# Designing a nanobody against a DUF1553 domain-containing protein

An arginine projects from a helix of the target, and the starting binder surrounds it with polar and greasy side chains. The target is a DUF1553 domain-containing protein from Cytophagales, possibly just one domain of it, and the binder is a 118-residue nanobody.

Target sequence: MLNDPMVLESARVLAQRLSLEKTTGDEKIEKAFRLILCRTPKDRELKILRQYYAGEKETFVAIPKKAVNLLAVGETPQAKLADKPAAAALMQTIMMLYNLEETIML

Starting binder sequence: QVQLVESGGGLVQAGGSLRLSCAASRSLSGYNLGGWYRQAPGKQRELVADILLPRLTSYADSVKGRFTIARDNAKNTAYLQMNSLKPEDTAVYYCNARSLGSSDDELWGQGTQVTVSS

All structures and binding outcomes here are computed predictions, not measurements. Numbering runs sequentially along each chain, without an antibody scheme.

That arginine is target R44. It forms a salt bridge with binder D50, hydrogen-bonds to binder Y37 and N96, and lies against binder L47 and R98. Nearby, leucines in the binder's CDR2 loop cover a largely hydrophobic patch around target I48, while the CDR3 backbone hydrogen-bonds to target loop residues R39 and K42.

Each variant makes one change to the parent sequence, meaning the best design so far.

## 1. S58R

True or false: the S58R variant is predicted to bind less tightly than the parent sequence.

Result: True, far less tightly. Binder S58, in CDR2, rests against target I48, but with arginine the model finds no convincing bound arrangement. A long, positive side chain may be hard to fit here, close to target R44 and K47.

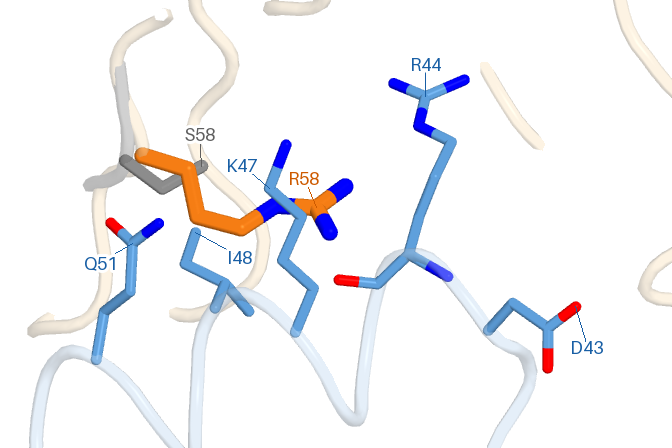
S58R laid onto the parent's pose near target R44, K47, I48 and Q51, with the old side chain gray, the new one orange and target residues blue. These views use one predicted model apiece and draw its polar contacts as dashes; the discussion ignores those that don't recur across predictions.

## 2. N96E

In your opinion, does N96E push the predicted affinity up or down?

Result: Neither, it seems. In CDR3, the hydrogen bond from binder N96 to target R44 becomes a salt bridge. The cost of stripping water from a carboxylate may cancel the added attraction. The parent keeps N96.

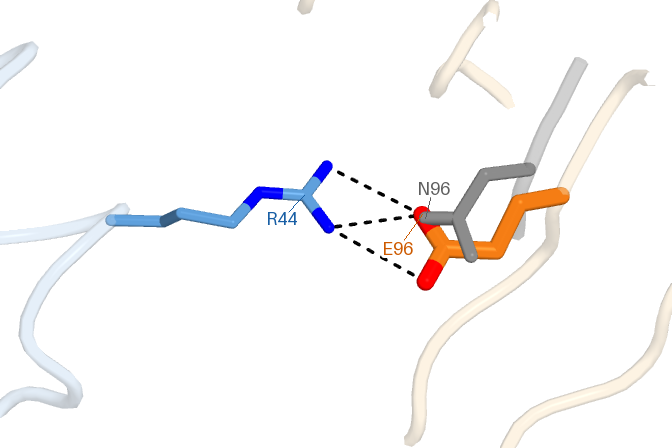
N96E beside target R44.

## 3. D104S

Is the D104S variant predicted to be worse at binding than the parent sequence?

Result: Yes, worse. Binder D104, in CDR3, only grazes target K42, yet the serine variant has no reliable docked position. So faint a contact hardly explains the loss. The negative charge may suit this basic region, or the aspartate may help shape the loop.

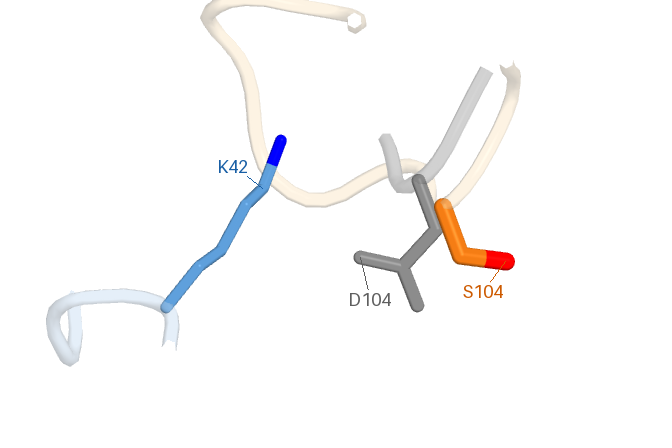
D104S beside target K42.

## 4. S58A

What is the predicted effect of S58A on binding?

Result: Negative. Alanine still sits against target I48, but binder L52 loses its contact with target E45. Removing the hydroxyl may shift how CDR2 settles on the helix. Serine stays.

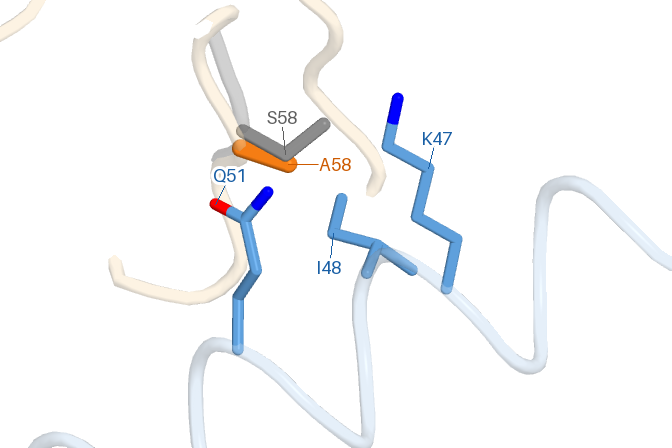
S58A with target K47, I48 and Q51.

## 5. R98S

Does R98S make the modelled association less stable?

Result: No, it becomes more stable. Binder R98, in CDR3, presses against target R44, bringing like charges together, whereas serine scarcely reaches it. Relief from repulsion probably outweighs the lost packing. R98S joins the parent sequence.

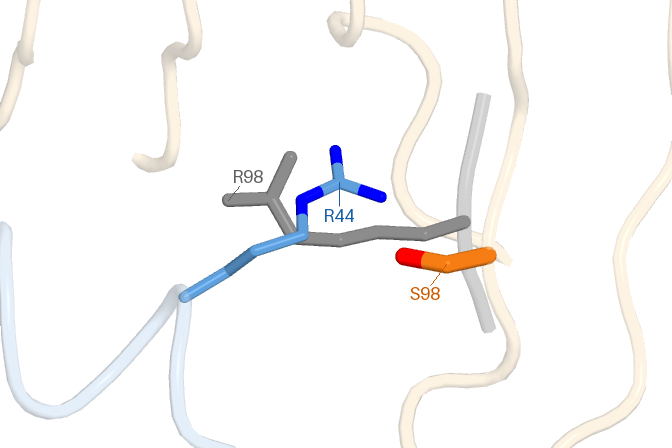
R98S beside target R44.

## 6. L100I

True or false: the L100I variant is predicted to bind less tightly than the parent sequence.

Result: False; binding is roughly equal. At this CDR3 position, leucine and isoleucine both lie against target I104 and hydrogen-bond through the backbone to target R39. Moving the side chain's branch seems to matter little, and leucine stays.

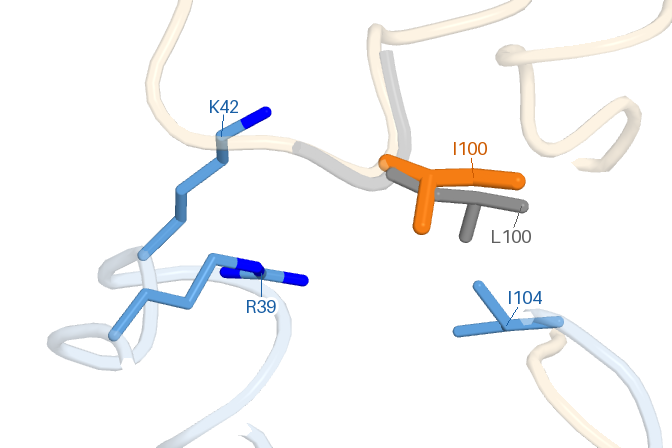
L100I with target R39, K42 and I104.

## 7. L52S

Would you say L52S moves the predicted affinity up or down?

Result: Down, a long way. Binder L52, in CDR2, nestles against target E45, I48 and L100. With serine, the model cannot place the binder with confidence. A small polar residue probably leaves this hydrophobic patch unfilled.

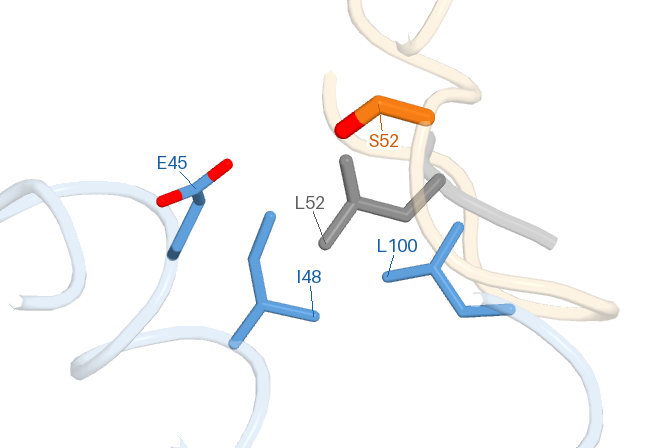
L52S with target E45, I48 and L100.

## 8. L100R

Is the L100R variant expected to bind worse than the parent sequence?

Result: No, they are comparable. Arginine keeps the backbone bond to target R39 and the packing on target I104, perhaps using its hydrocarbon stem. A hydrogen bond that the current parent makes from binder S58 to target Q51 disappears at no evident cost. The change is not kept.

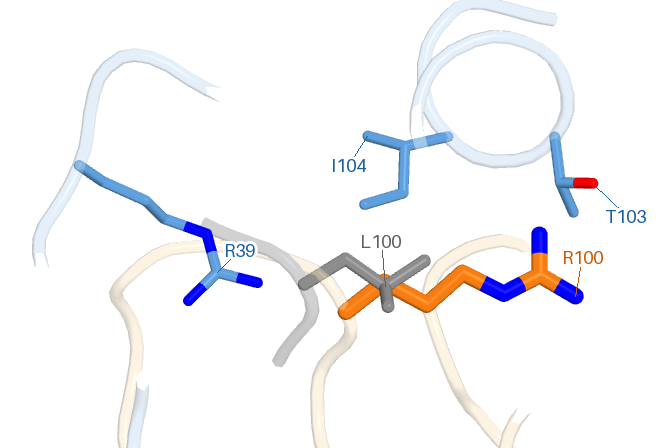
L100R with target R39, T103 and I104.

## 9. N32R

What is the predicted effect of N32R on binding?

Result: Positive. Binder N32, in CDR1, has no lasting contact with the target, while arginine reaches close to target R44. That pairing of like charges does not explain the gain. Attraction to nearby target E45 is conceivable, though no such salt bridge is established. N32R joins R98S in the parent sequence.

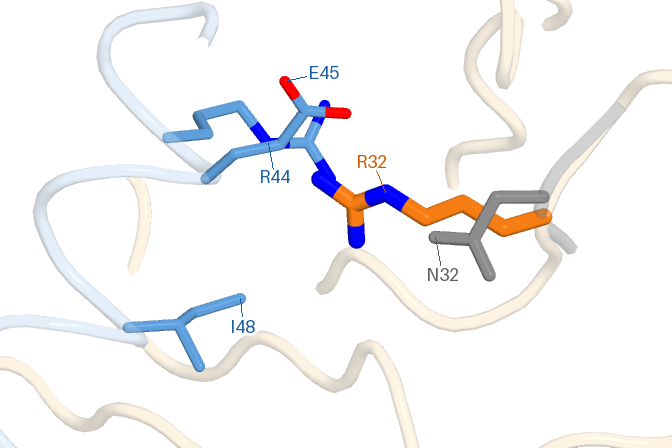
N32R with target R44, E45 and I48.

## 10. G101M

Does G101M make the predicted complex less stable?

Result: Yes, much less stable. Binder G101, in CDR3, hydrogen-bonds through its backbone to target K42. Methionine gives this up and leans on target I104, and a backbone bond from binder Y59 to target Q51 also goes. Glycine can adopt backbone angles that other residues resist, which this loop may need.

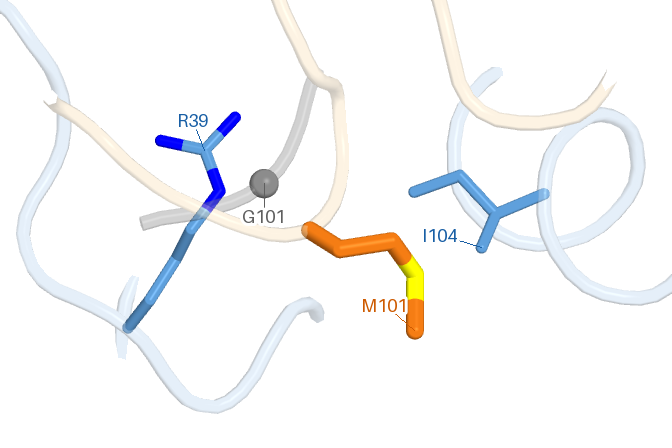
G101M with target R39 and I104.

## 11. L100I

True or false: with R32 now in the parent sequence, L100I is predicted to weaken binding.

Result: False; binding is again roughly equal. The backbone bond to target R39 and the contact with target I104 both persist, so the new CDR1 arginine does not appear to alter this position's tolerance. Leucine remains.

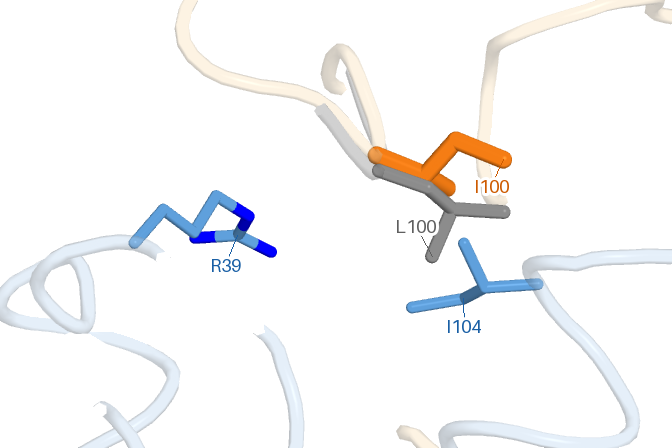
L100I with target R39 and I104.

## 12. D50E

What is your view: does D50E send the predicted affinity up or down?

Result: Sharply down. Binder D50, in CDR2, makes a salt bridge with target R44 and touches target I48. Glutamate has the same charge, yet gives no dependable model of the complex. Its extra methylene probably crowds the site or carries the carboxylate out of position.

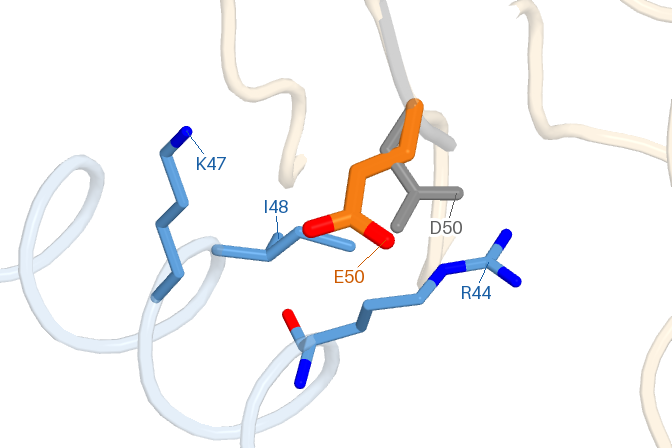
D50E laid onto the parent's pose, with target R44, K47 and I48.

## 13. R32Y

Is the R32Y variant predicted to be a worse binder than the parent sequence?

Result: Yes, far worse. Tyrosine removes the like charge beside target R44 but only brushes R44 and E45, and binder Y59 loses its backbone bond to target Q51. Since both asparagine and tyrosine fare worse than arginine, its charge or flexible reach may be what helps. R32 stays.

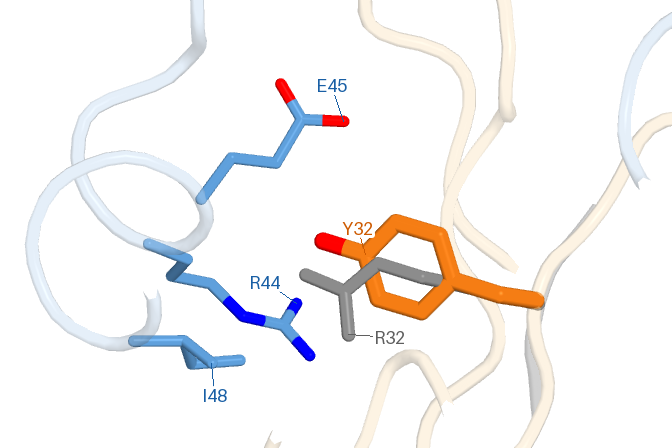
R32Y with target R44, E45 and I48.

## 14. S102P

How is S102P expected to affect binding?

Result: Neutral. Binder S102, in CDR3, makes only glancing contact with target R39 and K42, while proline settles against R39. The loop seems to accept the rigid ring without profiting from it, so serine is retained.

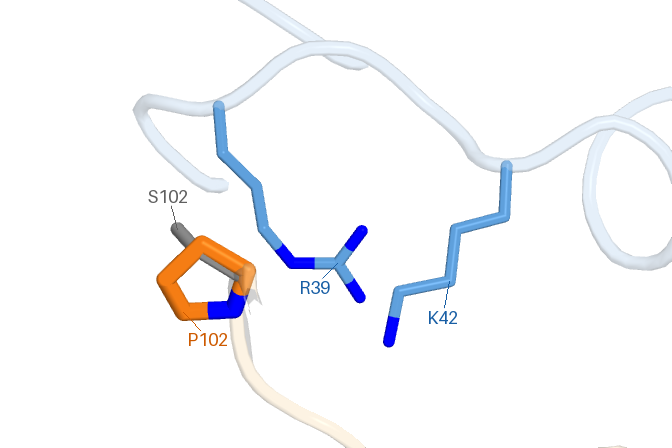
S102P with target R39 and K42.

## 15. R55E

Does R55E make the modelled association less stable?

Result: No, stability is about the same. Binder R55, in CDR2, forms a salt bridge with target E56; glutamate instead rests against target M96. The bridge may be worth little, as is common for pairs exposed to water, or the new contact may compensate. The parent keeps R55.

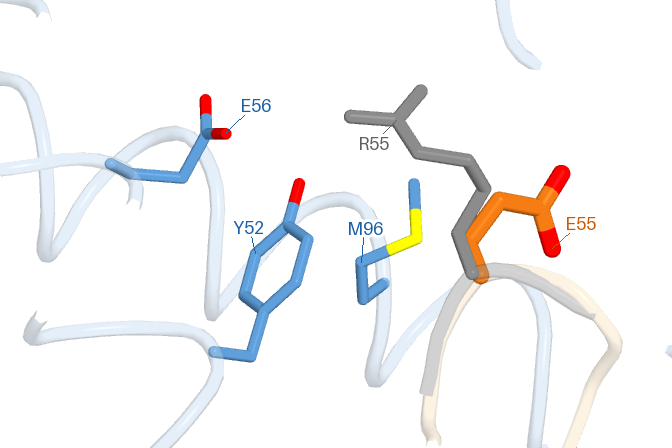
R55E with target Y52, E56 and M96.

## 16. D105E

True or false: the D105E variant is predicted to bind less tightly than the parent sequence.

Result: False; the two are about level. Neither acid holds a contact with the target from this CDR3 position, so extra length presumably has nothing to disturb. D105 stays.

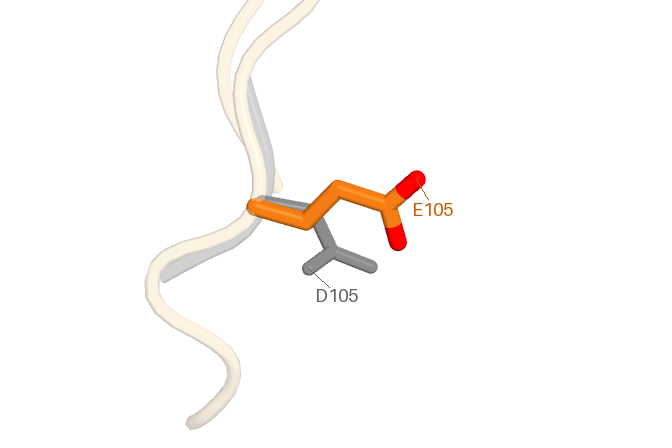
D105E, with no target residue close enough to be drawn.

## 17. S58G

Do you think S58G pushes the computed affinity up or down?

Result: Down. Binder S58 now lies against both target I48 and Q51, and glycine hardly reaches either. Taken with the alanine and arginine variants, this suggests a snug space that serine fills well. Serine is kept.

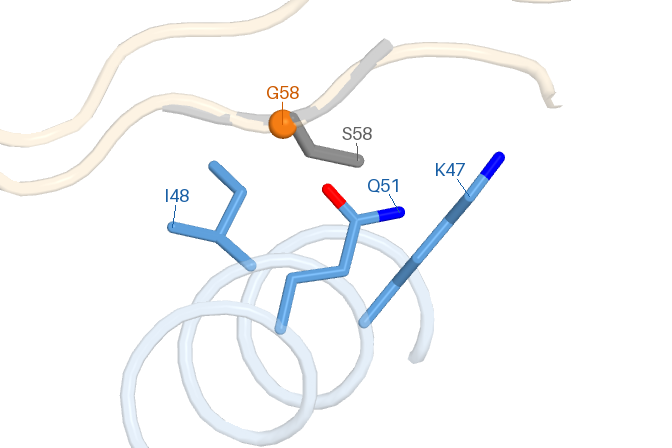
S58G with target K47, I48 and Q51.

## 18. L100Q

Is the L100Q variant predicted to bind worse than the parent sequence?

Result: No, they are comparable, and leucine stays. Glutamine preserves the backbone bond to target R39 and the packing on target I104. Binder Y59 loses its bond to target Q51 here too, so that loss alone probably does not account for the G101M and R32Y outcomes.

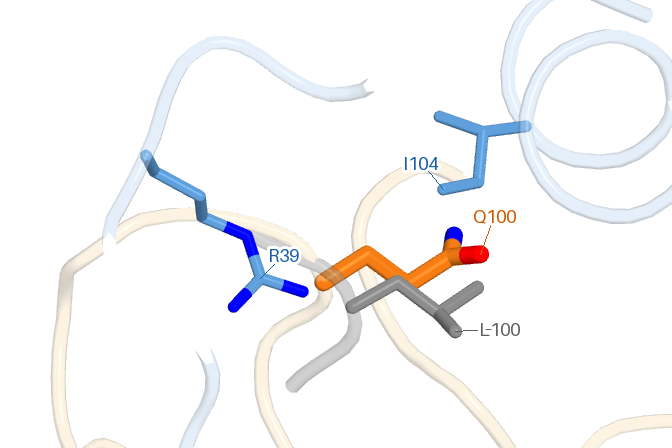
L100Q with target R39 and I104.

## The overall best design

The best design carries R98S and N32R. It is predicted to bind far better than the starting binder, with moderate confidence in the modelled interface. Its model also shows a salt bridge from binder E106 to target R44, absent at the start.

Final binder sequence: QVQLVESGGGLVQAGGSLRLSCAASRSLSGYRLGGWYRQAPGKQRELVADILLPRLTSYADSVKGRFTIARDNAKNTAYLQMNSLKPEDTAVYYCNASSLGSSDDELWGQGTQVTVSS

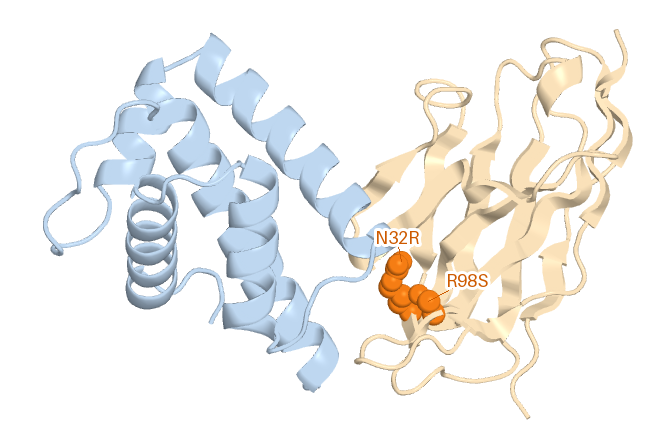
The whole final complex, with the target pale blue, the binder pale orange and the changed side chains, R32 and S98, as orange spheres.

## What this target wants from a binder

Around target R44, the predictions favor an acid of the right length: aspartate at binder position 50, where even glutamate is poorly tolerated. Binder Y37, L47, N96 and E106 complete this setting. Charge preferences are local, since serine is favored over arginine at binder position 98, while arginine is favored at 32 for reasons the contacts leave unclear.

Around target I48, the predictions favor hydrophobic bulk at binder position 52 and serine at 58, and they argue against either shrinking that serine or swapping it for arginine. Binder L53 and L56 extend the hydrophobic contact, though neither is tested.

Along target R39 and K42, the modelled grip comes mainly from the CDR3 backbone. The predictions favor keeping binder G101 and D104, while binder position 100 accepts hydrophobic, polar and positive side chains alike. The changes tried at binder positions 55, 96, 102 and 105 make little predicted difference, so a new contact or salt bridge is not by itself a reason to expect tighter binding.